The target was a STAS domain-containing protein from Piscirickettsiaceae.

Target sequence: MSSTITLNDSLIINQIEQQFSQLGAQFNEAETDILLDGEAVDTIDTSGLQCLLMLIQNAIAQGKSVSWLNASETLKTSAEKLGLNQALQLS

Starting binder sequence: SSIAAEAEAFYRIMKRLLILAAQSKDKEEVKKIEKALEKLVKKYHKDSRESMREARVLFRLMRSLRGSKNFEKVADLQAEIFAREYLEEKEQ

Predicted complex (target, then binder):
Amino acid sequence: MSSTITLNDSLIINQIEQQFSQLGAQFNEAETDILLDGEAVDTIDTSGLQCLLMLIQNAIAQGKSVSWLNASETLKTSAEKLGLNQALQLS
Amino acid sequence: SSIAAEAEAFYRIMKRLLILAAQSKDKEEVKKIEKALEKLVKKYHKDSRESMREARVLFRLMRSLRGSKNFEKVADLQAEIFAREYLEEKEQ
């Protein structure tokens, strides 16, 4: 059974600790398959990318699959700039 | 040393500090690790308050992952991010 997790429009340092906790709970509740909906993401900084990286890699280590239902252009561009596409499951 | 050698050194030390952050249970050791991380970022990203704030947030997030089986992989990828940012700053 897949779980869809929707990302906020802003993944930036000011809010990232709270968002890490909230998204972490959603990742933990998912049983096997996680679908990320990142269409809304219009602002993301390094801390936001680091947060996603932690959550995705931790889920993979637990044996869950992670894929993207949608990813905004901002999210894709930011991930590409830092060479994170594979680690974020965007490629 | 060259910029690439500096980035490699930064990556290696950052990764080790992040691994220790995820593993340590001793309050005094944790304080030393946090200070070492701050010194490291200050050395490589002088005058960057943004990079220092990012590193402190990352330290706290790594602490929240204590007990996770993949903390070494996470530390590796996070250290790569900081090293790439350093390279990009120097190439401009």

All structures and outcomes below were computational predictions, not laboratory measurements.

The first design combined Val57Ala, Leu61Met and Ser68Ala, and was predicted to bind far more tightly than the starting binder. In binder helix 3, residue 57 exchanged contact with target Ile13 for Glu17, while Met61 retained the leucine's packing against target Phe20 and Met54. Loop residue 68 lost its hydrogen bond to target Asn58. Flexible methionine may have fitted the nonpolar surface better, but no change could be credited individually. This design became the parent sequence.

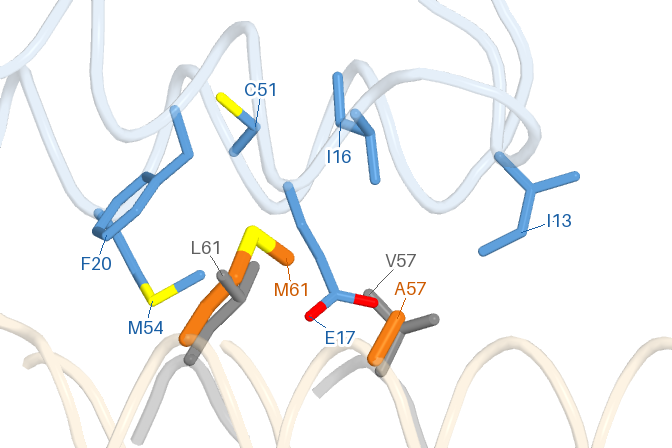
Leu61Met and Val57Ala near target Ile13, Glu17, Phe20 and Met54, with old side chains gray, new ones orange and target residues blue. Only one of the repeated predictions is pictured each time, with dashes for its possible hydrogen bonds; some don't hold up in repeat predictions, and the text doesn't count them.

For Leu65Asp with Arg84Glu, predicted affinity fell far below that of the parent sequence. Binder Leu65 had rested against target Phe20, Met54 and Asn58, and Arg84, in helix 4, against target Leu82. Neither replacement kept a steady contact. Carboxylates are costly to strip of water and probably suited these largely nonpolar sites poorly. Both changes were discarded.

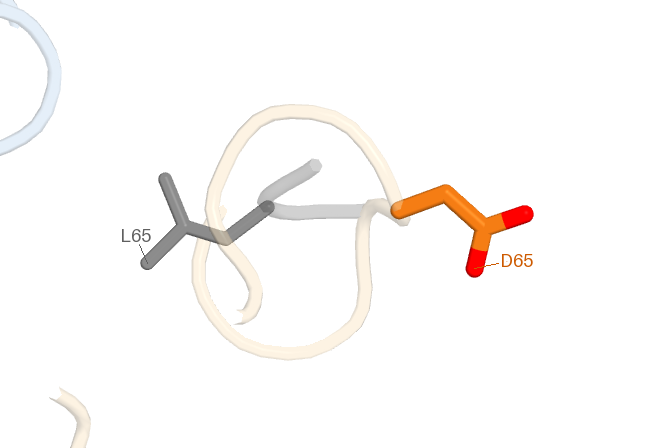
Leu65Asp, with the old binder laid onto the new pose and no target residue close enough to draw.

Bearing Ser64Val, the binder was predicted to bind less strongly. The serine, in helix 3, had only grazed target Phe20, whereas valine packed against it. This apparently favorable contact did not explain the decline, and the parent sequence was retained.

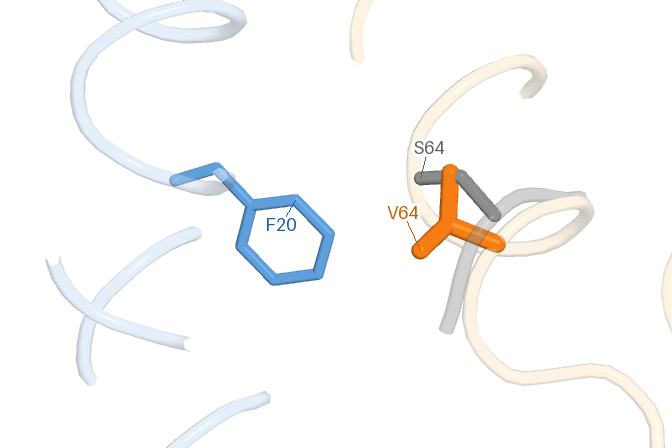
Ser64Val beside target Phe20.

Once Gly67Lys and Ile81Val were introduced, the modelled binder was neither tighter nor weaker. The loop glycine had brushed target Asn58 and Gln62, and lysine found no lasting partner. In helix 4, Val81 preserved the isoleucine's contact with target Leu84 and added Gln50, suggesting that a smaller branched hydrophobe could serve there. Neither change was kept.

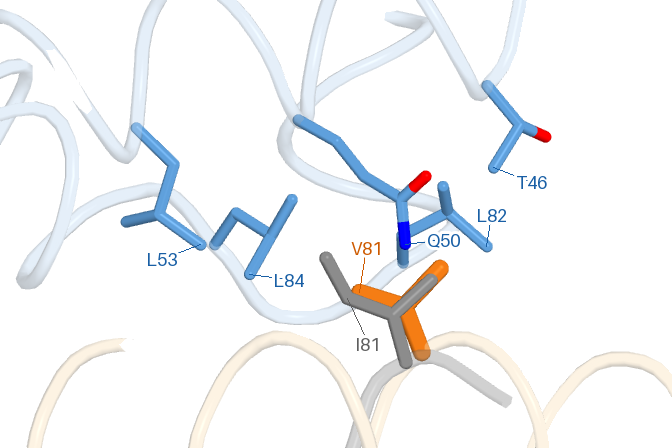
Ile81Val among target Thr46, Gln50, Leu53, Leu82 and Leu84.

The design with Met61Asn and Glu85Asp was expected to bind far less tightly than the parent sequence. Binder Met61 had covered target Phe20 and Met54, and Glu85, in helix 4, had hydrogen-bonded to target Thr46. The new complex could not be placed reliably. A polar amide on a hydrophobic patch, an acid too short to reach its partner, or both might have been responsible, and the pair was dropped.

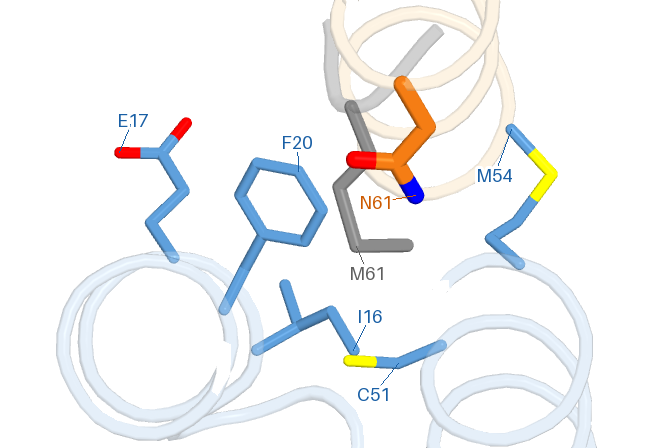
Met61Asn near target Ile16, Phe20, Cys51 and Met54.

Glu54Ile with Gly67Tyr brought a decline in predicted affinity. In helix 3, Glu54 had packed against target Thr46, whereas isoleucine met Ile13 and Ser47; the loop tyrosine made no persistent contact. Binder Ala57 and Arg60 also lost their packing on target Glu17, and Leu65 left target Phe20, suggesting that the helix had shifted. The parent sequence stood.

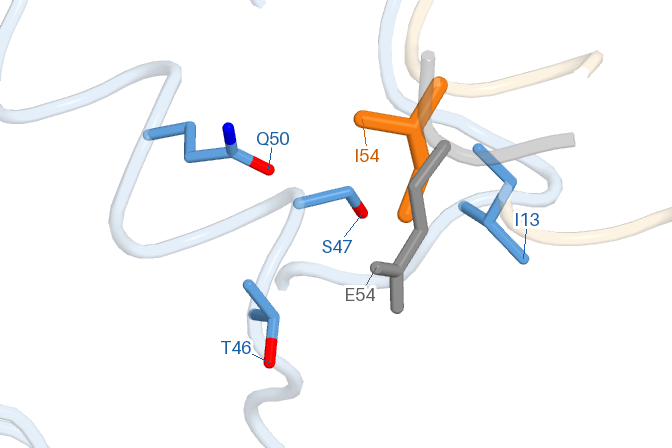
Glu54Ile near target Ile13, Thr46, Ser47 and Gln50.

Carrying Glu54Asp and Asn70His, the binder was predicted to bind much less strongly. Binder Glu54 had contacted target Thr46, while loop residue Asn70 had lightly touched target Ala61. No trustworthy arrangement of the complex emerged, so new contacts could not be read. Aspartate preserved the charge but had less reach and a lower helix propensity, although the histidine might also have been at fault. Both changes were set aside.

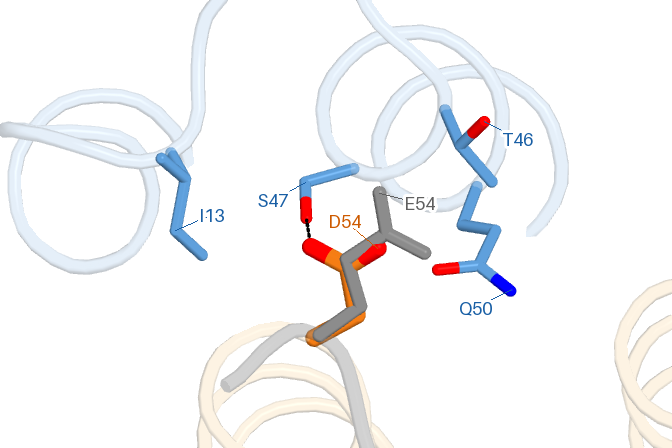
Glu54Asp near target Ile13, Thr46, Ser47 and Gln50.

When Glu54Asp was combined with Arg60Ala and Lys69His, the design became a far weaker binder in the prediction, again without a dependable pose. Alanine could not reproduce the salt bridge from Arg60, in helix 3, to target Glu17, while loop residue Lys69 had only skimmed target Asn58 and Ala61. Two large declines shared Glu54Asp, which cast suspicion on it without isolating it. None of these changes was carried forward.

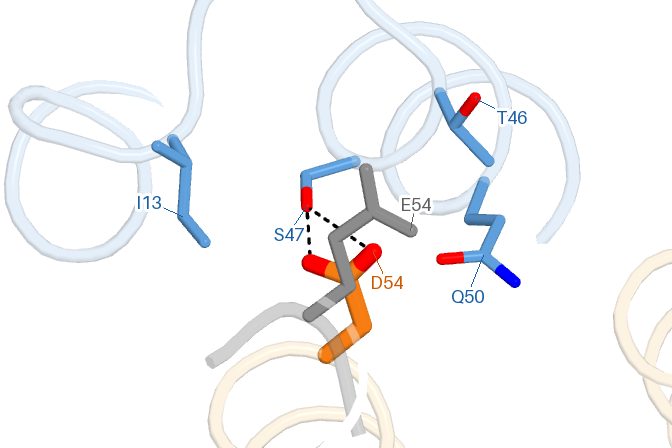
Glu54Asp beside target Thr46 and Ser47, with Ile13 and Gln50 also drawn.

Taken alone, Glu54Trp was predicted to bind less tightly than the parent sequence. Tryptophan kept the contact with target Thr46 and added Ile13 and Ser47, but binder Leu58, Leu65 and Leu77 lost their packing on target Met54, Phe20 and Gln57, respectively. The large ring may have disturbed the seating of both helices. Glutamate stayed, its length and flexibility apparently suiting this partly polar site better than any replacement tried.

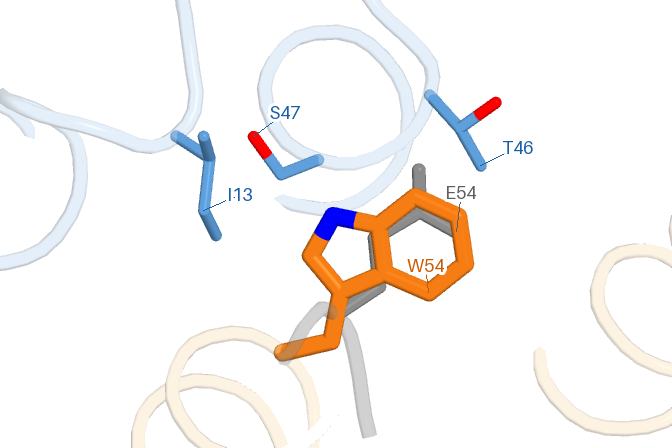
Glu54Trp near target Ile13, Thr46 and Ser47.

With Glu88Leu, predicted affinity improved on the parent sequence. The glutamate, near the end of helix 4, had scarcely reached target Lys81 despite their opposite charges. Leucine packed against it, plausibly using the hydrocarbon stem of the lysine as a nonpolar surface. Elsewhere, binder Asn70 gained a hydrogen bond to the backbone of target Gln57, and Leu65 lost contact with target Phe20. This design became the parent sequence.

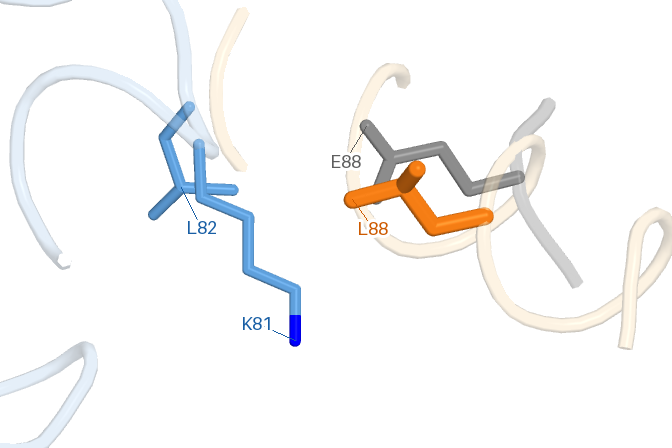
Glu88Leu beside target Lys81 and Leu82.

Bearing Leu65Met, the binder was expected to bind with essentially unchanged strength. Methionine maintained the leucine's contact with target Met54 and extended to Asn58, while binder Leu58 lost its packing on target Gln50. The position seemed to tolerate another hydrophobic side chain, but the change was not adopted.

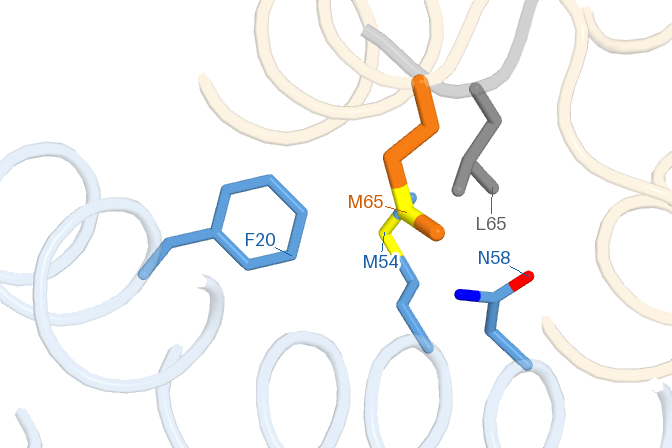
Leu65Met near target Phe20, Met54 and Asn58.

Once Ser64Val and Leu65Met were introduced together, the design became a tighter binder in the model. Val64 packed on target Phe20, which serine had hardly reached, and Met65 spanned target Phe20, Met54 and Asn58, where leucine had engaged only Met54. Neither change had helped alone, so the neighbors may have cooperated around the aromatic ring. However, the earlier valine design had also lacked Leu88, leaving that explanation uncertain. Both changes entered the parent sequence.

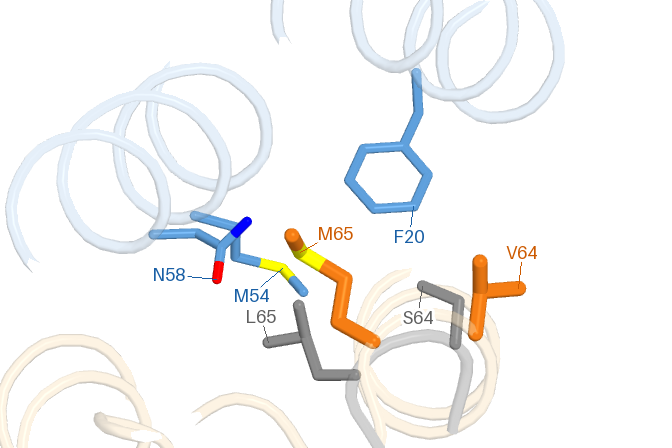
Leu65Met and Ser64Val near target Phe20, Met54 and Asn58.

The design with Val74Ile and Leu88Gln was predicted to bind about as tightly as the parent sequence. In helix 4, Ile74 packed against target Met54 and Gln57, which valine had only brushed. Gln88 replaced packing on target Lys81 with a hydrogen bond to its backbone, and binder Arg84 gained one to the backbone of target Leu82. The changes could have been individually neutral or offsetting, and neither was kept.

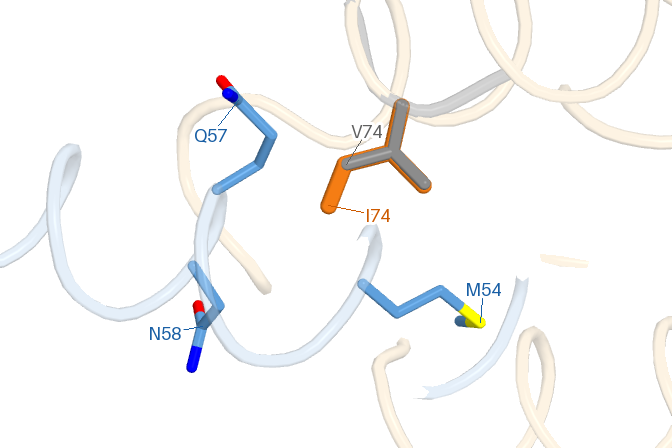
Val74Ile near target Met54, Gln57 and Asn58.

Gln78Ser caused a steep decline in predicted affinity. The glutamine, in helix 4, had hydrogen-bonded to both the side chain and backbone of target Gln50 while packing against Gln50 and Leu53. Serine made only glancing contact with either. Polarity evidently was not enough without the reach and paired donor and acceptor of the long amide, so Gln78 remained.

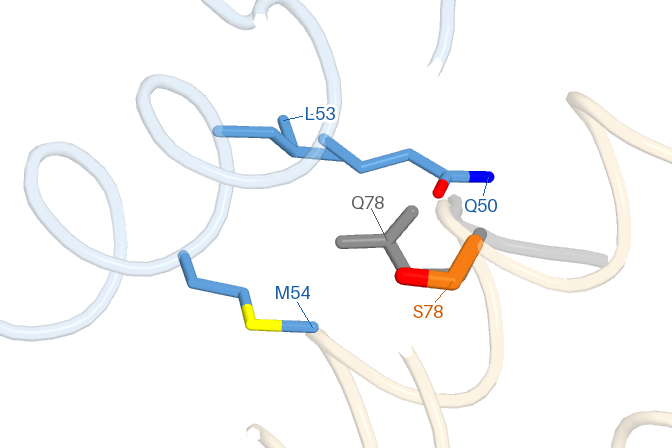
Gln78Ser near target Gln50, Leu53 and Met54.

With Leu58Phe in helix 3, the binder was computed to bind much less strongly. Phenylalanine retained contact with target Gln50 and added Met54, but binder Met62 lost its packing on target Met54, and binder Gln78 its hydrogen bond to the Gln50 backbone. The rigid ring probably crowded neighbors that contributed more than it did. Leucine was retained.

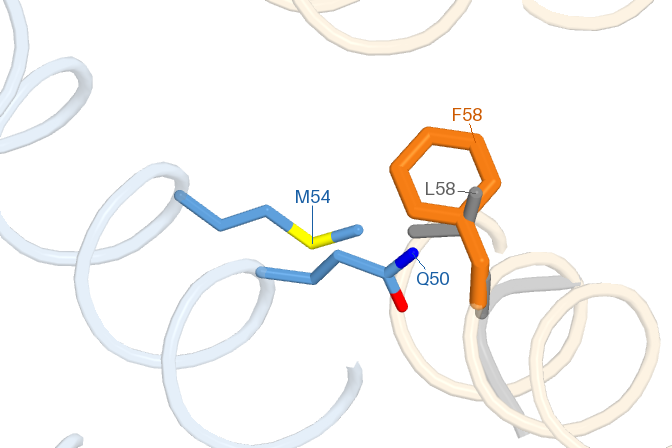
Leu58Phe beside target Gln50 and Met54.

Once Leu77Glu was introduced in helix 4, the design became a far weaker binder by prediction. Leucine had packed against target Leu53, Gln57 and Ala87; glutamate kept only the Leu53 and Gln57 contacts. The adjacent binder Gln78 also lost its hydrogen bond to the side chain of target Gln50 and its packing on Leu53. A charge in this mostly nonpolar site likely unsettled both positions, and the change was discarded.

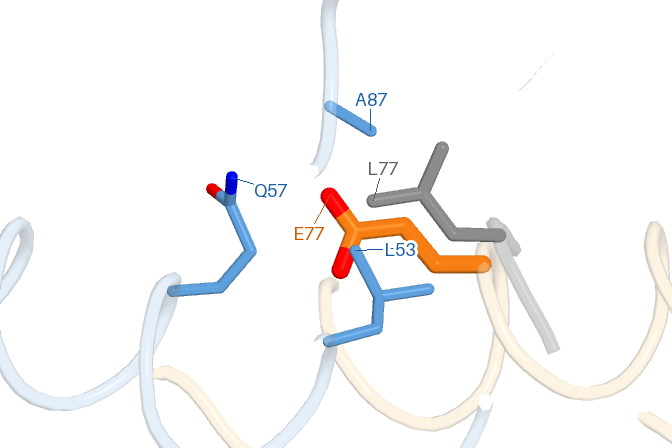
Leu77Glu among target Leu53, Gln57 and Ala87.

Taken alone, the reversion Ala57Val was expected to bind about as tightly as the parent sequence. Valine kept the alanine's contact with target Glu17 and added Ile13, without evident benefit. This suggested that the first design's gain owed more to Leu61Met, Ser68Ala or both, although the surrounding sequence had since changed. Ala57 stayed.

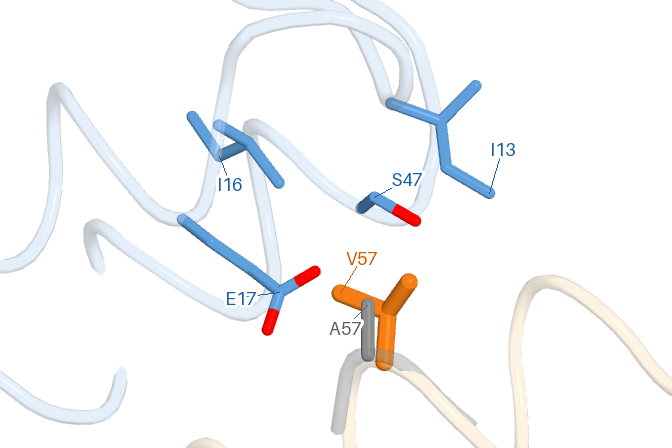
Ala57Val near target Ile13, Ile16, Glu17 and Ser47.

The best design therefore carried Val57Ala, Leu61Met, Ser64Val, Leu65Met, Ser68Ala and Glu88Leu. It had a confidently modelled interface and was predicted to bind far more tightly than the starting binder.

Final binder sequence: SSIAAEAEAFYRIMKRLLILAAQSKDKEEVKKIEKALEKLVKKYHKDSRESMREARALFRMMRVMRGAKNFEKVADLQAEIFAREYLLEKEQ

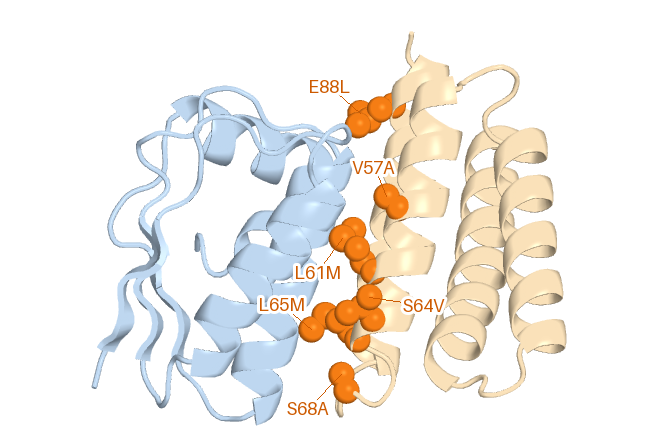
The whole final complex, with the target pale blue, the binder pale orange and side chains differing from the start as orange spheres.

Overall, the predictions favored nonpolar packing supported by long polar side chains. Binder helix 3 covered the target's Phe20 and Met54 patch with methionines at 61, 62 and 65 and valine at 64, the valine helping only in the later sequence with Met65. Binder position 58 favored leucine over an aromatic ring, while 57 accepted alanine or valine. Helix 4 favored leucine at 77 against target Leu53 and Ala87, a branched hydrophobe at 81 against target Leu84, and leucine over glutamate at 88 against target Lys81, where glutamine also appeared tolerable.

The clearest polar requirement was binder Gln78, hydrogen-bonded to target Gln50. The predictions also favored retaining binder Glu54 and Glu85 beside target Thr46, and Arg60 opposite target Glu17, although the last two were altered only alongside other changes. They disfavored shortening these polar side chains, placing charged or polar groups on the hydrophobic patches, and adding bulk at binder positions 54 and 58, where new contacts came at the expense of existing ones.